Substitutions in a nanobody directed at a Bdellovibrionales HPt domain protein

The target was an HPt (histidine phosphotransfer) domain-containing protein from Bdellovibrionales, possibly represented here by just one of its domains.

Target sequence: MSEFKHVDKSAMLHLLEHAGDAGKDLIKSLLQLYESNTPGILSKMKEDIDSSSMGDLCQQAHSLKSSSMSLGAFKMAEVSASIENVLMKKQNREIEFFQEKLNELNQLFPITIEELEQVAKNMV

The site comprised two stretches of helix and loop, running from I49 to D56 and from V86 to F98. The binder was a 121-residue nanobody, numbered sequentially rather than by an antibody scheme.

Starting nanobody: DVQLQESGGGSVQAGGSLTLSCTASGLVSRIESTGWYRQAPGKERELIATIFSDGFILYKDSVQGRFIITRDNTGDNTKSTVTLQMNRLKPEDTAVYYCNTRLKETREQTWGQGTRVTVSS

Predicted starting complex, target first:
């Protein structure tokens, strides 16, 4: 059973294996950026849904998916990918689908940050 | 610039139907989407339906199956009429309805003047 339900520590382990001390600095930088940038991304996604700006929503979901994957935040990445995939494939969905996914991301984010910090602490 | 003219609306009893129309004039080929929002007294304005230039359509769950959004553009691309056919109306559909267009490049939005819809029980 995984010790962490929202973060896969293999992403940070891979960075350390390939970069040594530079990997530790990179992990710290990525975590600081993720924590500082994600609230703005989530706020923008809400605005995009409310105004039906679906091209912008897709761009935000892609960005959040990519940054989440870099740190091993797989739950955040999965939800972001579901938004991006529906929009890229132009699948029929109610507006409420996107609202519910954004609500999931808002609920996941504080839990994800806590797990990321614990994973990073064990490696730095 | 895009200019909007809304028409339709009025009062009906529950179960009735109304049709709202929104005609955009100007550079119709630059429109990314046209949508309908509504605002009930004391509530925030909410998005209820959008049709995109590529034909993609979104509905709010509570109106899906009852409301039908369609678009008809003139062959010379000088006018685009988006119609919201509202069927099986309920008292909770009572609101002022607003048409909104969004341009592809500038993201500029244009709002209609608002059309009152009243549904009595």

All structures and binding outcomes below were computed, and none was measured. The starting design could not be placed reliably on the target, and each variant was built on the best design so far.

When F56→Y was introduced into the nanobody's CDR2, predicted binding declined. The substitution added a hydroxyl to the ring, but neither version had a dependable placement, so no contacts could explain the decline.

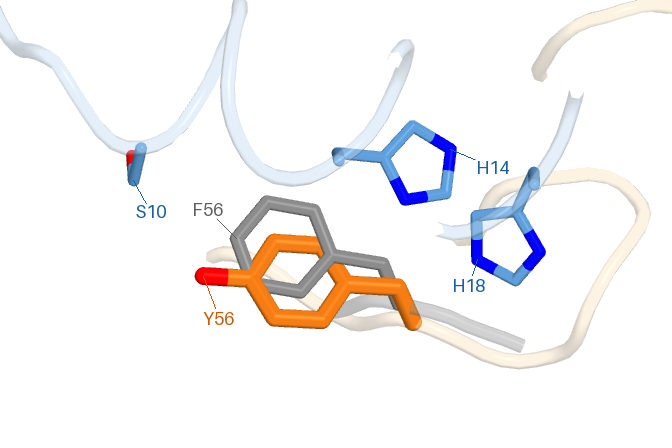
F56→Y near target S10, H14 and H18, with the old binder overlaid on the new pose, the old side chain gray, the new one orange and target residues blue. In every panel, a dashed line is a polar contact in that particular model; a bond that most other predictions lack is treated as absent in the text.

The predicted binding call for R102→Y, in CDR3, was a loss. An aromatic ring replaced a positive charge, and the binding mode stayed unresolved.

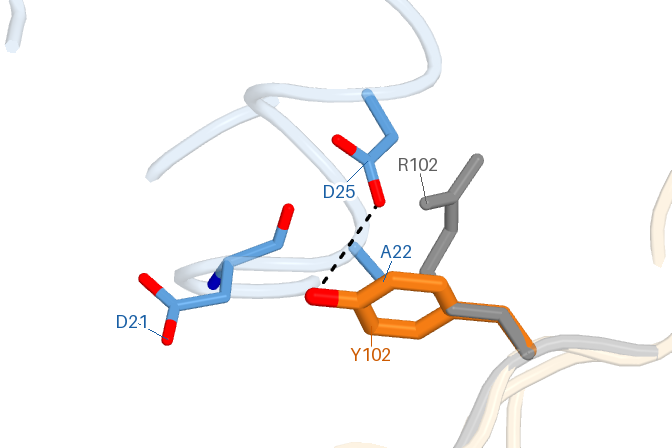
R102→Y near target D21, A22 and D25, with the old binder overlaid on the new pose.

For F56→Y and R102→Y together, the predicted effect on binding was unfavorable. The pair left the nanobody's position as uncertain as either substitution had alone.

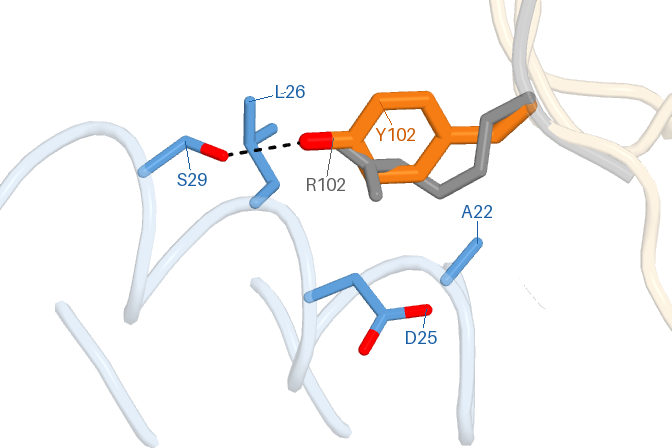
R102→Y in the double variant, near target A22, D25, L26 and S29, with the old binder overlaid on the new pose.

Versus the starting design, L58→W in CDR2 was predicted to bind worse. The larger hydrophobic side chain brought no trustworthy interface to interpret.

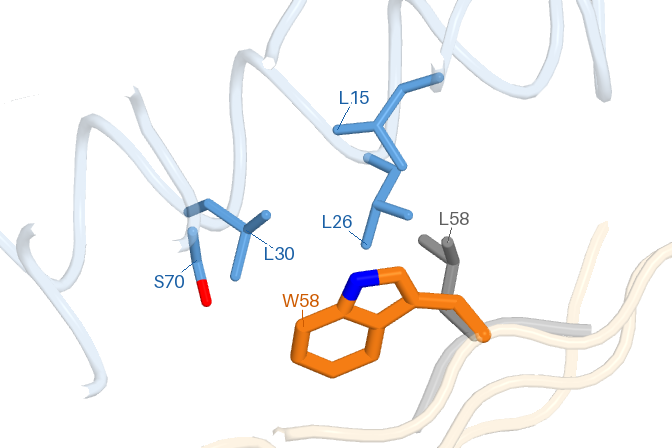
L58→W near target L15, L26, L30 and S70, with the old binder overlaid on the new pose.

The R102→L variant was expected to bind the target worse. Like tyrosine, leucine removed the charge without settling the pose, and the starting design was kept.

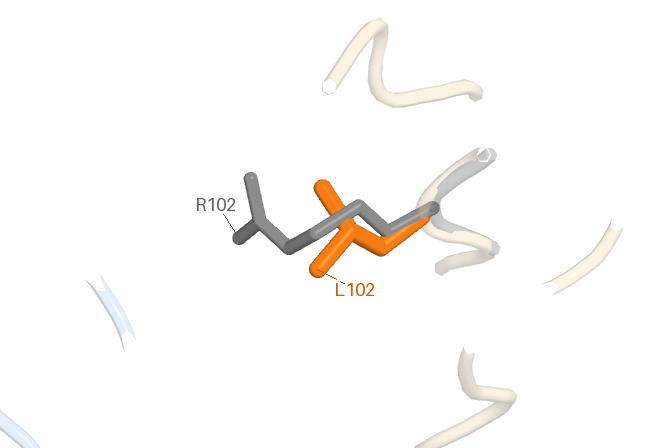
R102→L, with the old binder overlaid on the new pose and no target residue close enough to draw.

When F56→Y was introduced together with R107→K in CDR3, predicted binding improved greatly. A credible complex appeared, in which the binder's Y56 lay against target K90 and hydrogen-bonded to the backbone of Q91. The binder's K107 only grazed target D56. Since F56→Y alone had fared worse, the gain evidently needed the lysine, although its faint contact did not explain why and R107→K was not tested alone. Both substitutions were carried forward.

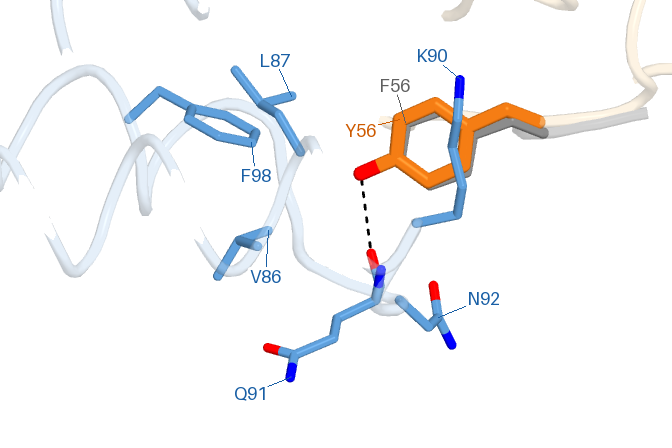
F56→Y beside target V86, L87, K90, Q91, N92 and F98.

The predicted binding call for Y56→W was a gain. Tryptophan kept the contact with target K90 and the hydrogen bond to the Q91 backbone, while adding packing against M54 and L87 and a bond to the K90 backbone. The larger ring probably covered more of this hydrophobic patch. Elsewhere, binder Q64 met target E94, and binder F52 lost contact with target S52. W56 was kept.

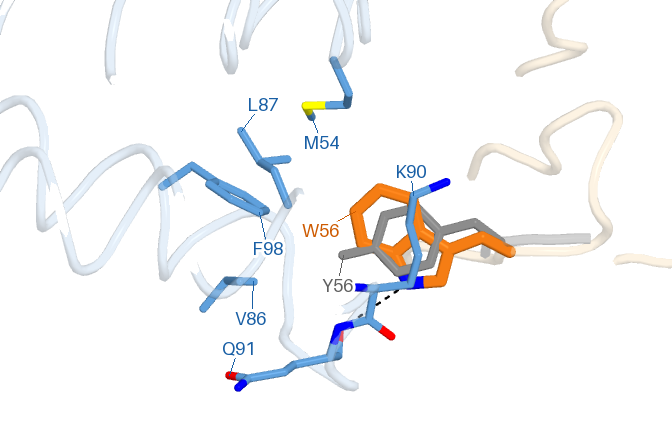
Y56→W beside target M54, V86, L87, K90, Q91 and F98.

For F52→L in CDR2, the predicted effect on binding was neutral. Leucine rested against target M54 as phenylalanine had, suggesting that this contact did not require a ring. Binder R102 gained a hydrogen bond to target S53, while Q64 left target E94. The substitution was not adopted.

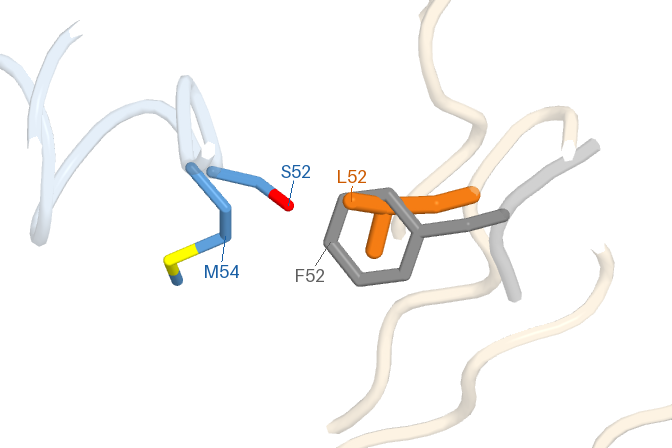
F52→L beside target S52 and M54.

Versus the best design so far, F52→Q was predicted to bind better. Glutamine preserved the packing against target M54 and added a hydrogen bond to target S52, while binder S33 gained one to that serine's backbone. Binder D61 and Q64 lost their packing against target E96 and E94, respectively. A neutral amide on a flexible stem seemed to suit a spot where a serine loop adjoined a methionine. Q52 was carried forward.

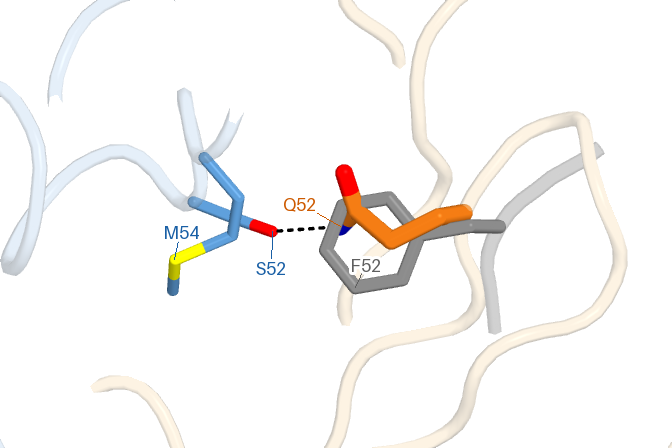
F52→Q beside target S52 and M54.

The variant combining S33→N in CDR1 with R102→T was expected to bind about equally well. N33 kept the hydrogen bond to the target's S52 backbone and added packing there. The short T102 only brushed target S51 and S53, to which arginine had hydrogen-bonded. A gain and a loss may have cancelled, and neither substitution was kept.

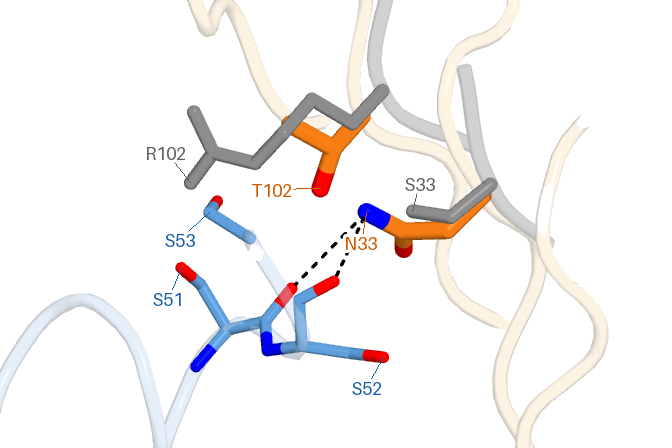
S33→N and R102→T beside target S51, S52 and S53.

When W56→Y and R102→Y were introduced together, predicted binding improved. Y56 gave up tryptophan's contact with target M54 and its bond to the K90 backbone, but still lay against L87 and K90 and bonded to the Q91 backbone. Y102 traded arginine's hydrogen bonds to target S51 and S53 for packing against both and a hydrogen bond to D56. In addition, binder Q52 bonded to the target's M54 backbone, S33 settled against target S52, and Q109 reached target S51.

These gains around the serine loop may have outweighed the smaller ring at 56, though the two substitutions were not separated. Both were carried forward. The same two tyrosines had fared worse in the starting design, so their value apparently depended on K107, Q52 or both.

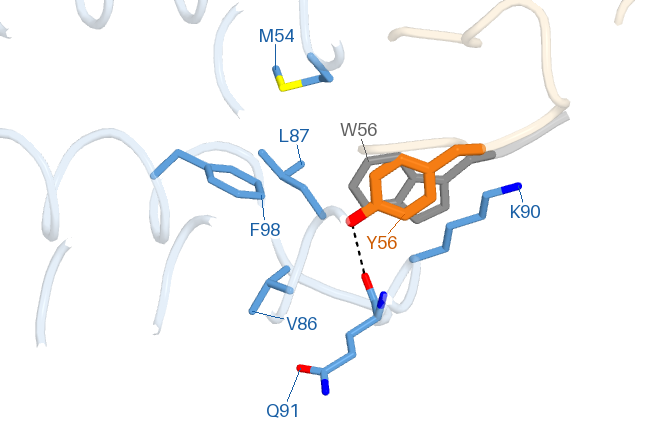
W56→Y beside target M54, V86, L87, K90, Q91 and F98.

The predicted binding call for T50→Q with D54→R, both in CDR2, was a large loss. Binder T50 had nestled against target S52 and hydrogen-bonded to it, and D54 had formed a salt bridge with target K90. The variant could no longer be placed reliably. Glutamine may have crowded the serine, and arginine may have repelled the lysine, but their shares of the loss were unknown.

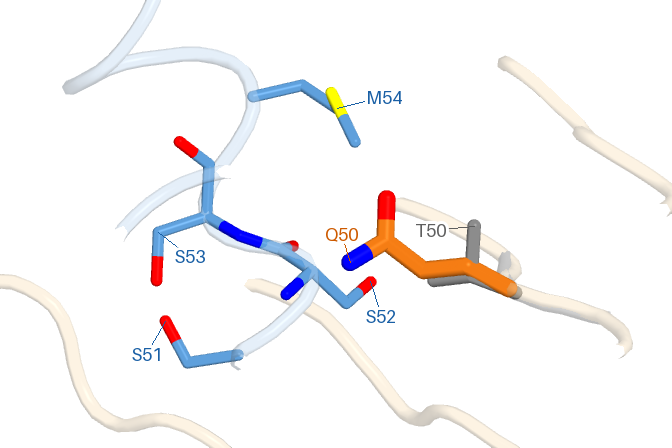
T50→Q near target S51, S52, S53 and M54, with the variant overlaid on the earlier design's pose.

For S33→H with D54→Y, the predicted effect on binding was strongly unfavorable. H33 retained the contacts with target S52 and added packing and a hydrogen bond at S53. Y54 still touched target K90 but could not form the salt bridge. Binder Q52 lost its bond to the target's M54 backbone, and Y102 lost its contacts with S53 and D56. The bulkier histidine may have gained its contacts at its neighbors' expense.

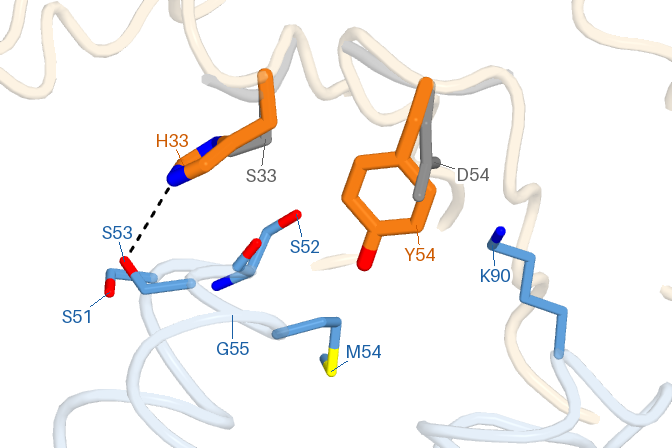
S33→H and D54→Y beside target S51, S52, S53, M54, G55 and K90.

Versus the best design so far, D54→Y with L58→I was predicted to bind worse. I58 kept leucine's packing against target M54 and F98 and also reached E94 and I95, and a like-charge approach between binder E32 and target D56 disappeared. Y54 again lacked the salt bridge to target K90, which was the likeliest cost, although the pairing left that unproven.

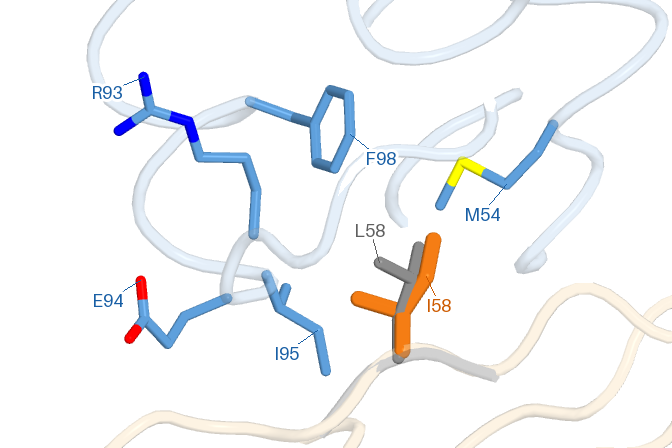
L58→I beside target M54, R93, E94, I95 and F98.

The variant combining L58→A with Y102→V was expected to bind far worse. A58 no longer reached target M54 or F98 and only skimmed R93 and I95. V102 made faint contact with target S51 and S53 and had no hydroxyl to offer D56. Binder K107 gained packing against target D56, but S33 and T50 lost theirs against S52, and the salt bridge from binder D54 to K90 broke. Shrinking both side chains appeared to loosen the wider interface.

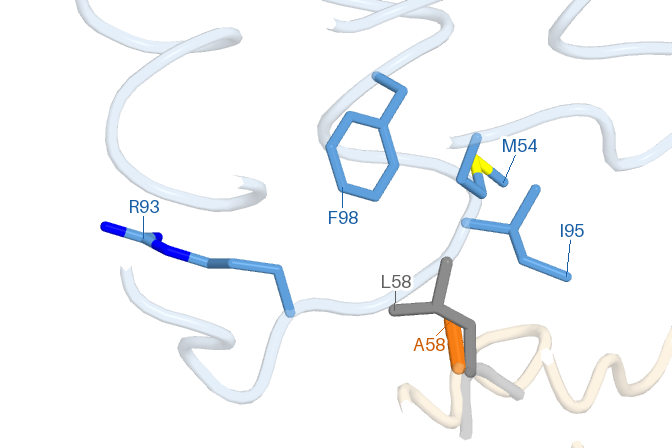
L58→A beside target M54, R93, I95 and F98.

When Y56→N was introduced, predicted binding declined sharply. Tyrosine had lain against target L87 and K90 and bonded to the Q91 backbone, whereas the asparagine variant had no dependable placement. Asparagine could also form hydrogen bonds, but it probably lacked the reach and broad surface of tyrosine or tryptophan.

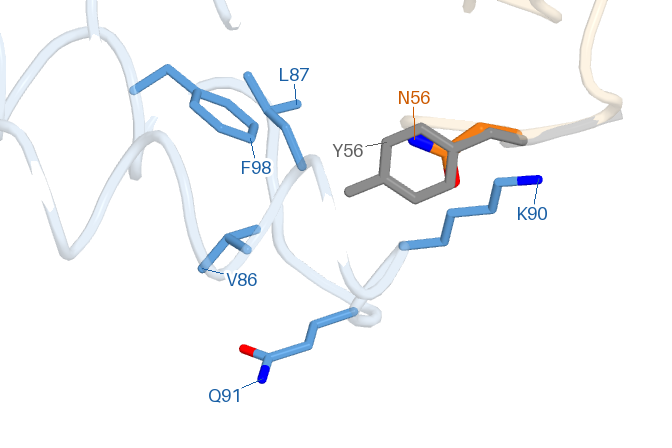
Y56→N near target V86, L87, K90, Q91 and F98, with the variant overlaid on the earlier design's pose.

The predicted binding call for Q52→D was a large loss. Aspartate formed a salt bridge with target K90 but gave up glutamine's hydrogen bonds to S52 and the M54 backbone, along with its packing against M54. The new bridge, and relief of the like-charge approach between binder E32 and target D56, apparently could not compensate. A short, charged side chain seemed ill suited to this spot.

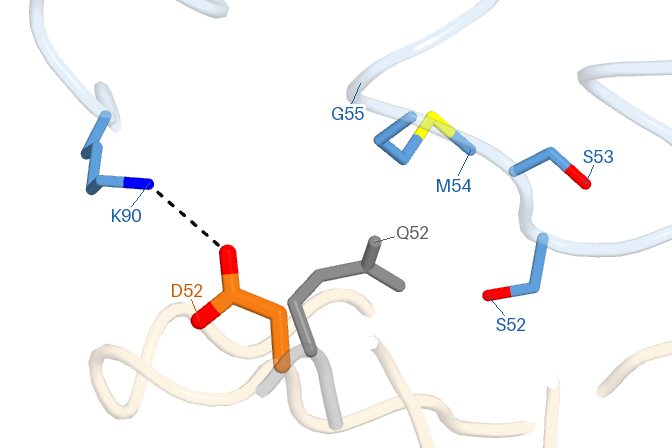
Q52→D beside target S52, S53, M54, G55 and K90.

For Q52→Y with Y59→F, both in CDR2, the predicted effect on binding was strongly unfavorable. Y52 still bonded to target S52 and touched M54, but lost the bond to the M54 backbone. F59 preserved the backbone-to-backbone hydrogen bond with target I95. Binder S33 lost its hold on target S52, and E32 no longer sat close to target D56. The rigid tyrosine may have disturbed the fit around the serine loop, though a cost from removing the Y59 hydroxyl could not be excluded.

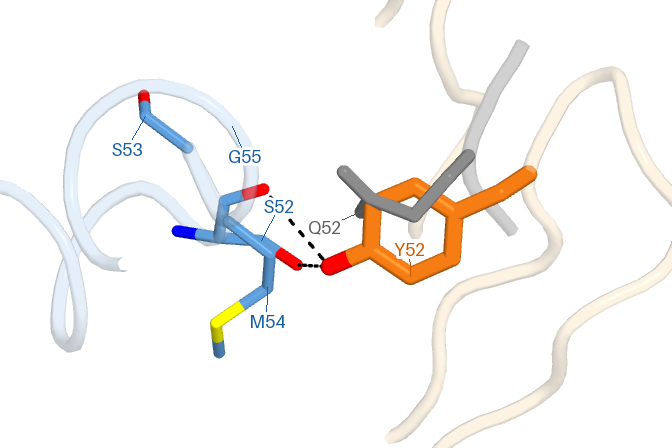
Q52→Y beside target S52, S53, M54 and G55.

The best design overall carried F52→Q, F56→Y, R102→Y and R107→K. It had a confidently modelled interface and was predicted to bind far better than the starting design.

Final nanobody: DVQLQESGGGSVQAGGSLTLSCTASGLVSRIESTGWYRQAPGKERELIATIQSDGYILYKDSVQGRFIITRDNTGDNTKSTVTLQMNRLKPEDTAVYYCNTYLKETKEQTWGQGTRVTVSS

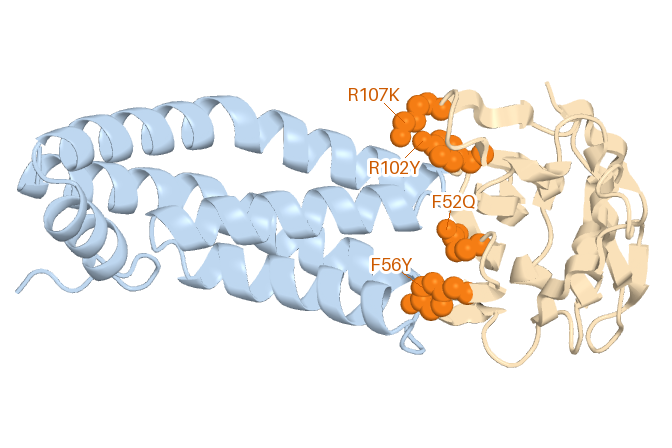
The final complex, with the target pale blue, the binder pale orange and side chains differing from the start shown as orange spheres.

On this target, the predictions favored a CDR2 that combined hydrophobic packing with well-placed polar groups. Binder position 56 called for a large aromatic able to hydrogen-bond, tyrosine or tryptophan, against target L87, K90 and Q91. Position 52 did best with glutamine, which both touched target M54 and bonded to the serine loop. With less certainty, because they came from paired substitutions, the results supported an acid at 54 facing target K90, a leucine-sized hydrophobe at 58 against M54 and F98, and small polar residues at 33 and 50 beside S52.

In CDR3, the favored combination was tyrosine at 102, spanning target S51, S53 and D56, and lysine at 107, which in the final model formed a salt bridge with D56. The binder's Y59 backbone paired with target I95, and framework Y37, L47 and K60 met target D50, I95 and E96, respectively. The predictions argued against a small side chain at 56 or an acid at 52, and more tentatively against removing the charge at 54, shrinking 58 and 102 together, or crowding the serine loop. New contacts did not rescue variants that gave up these established ones.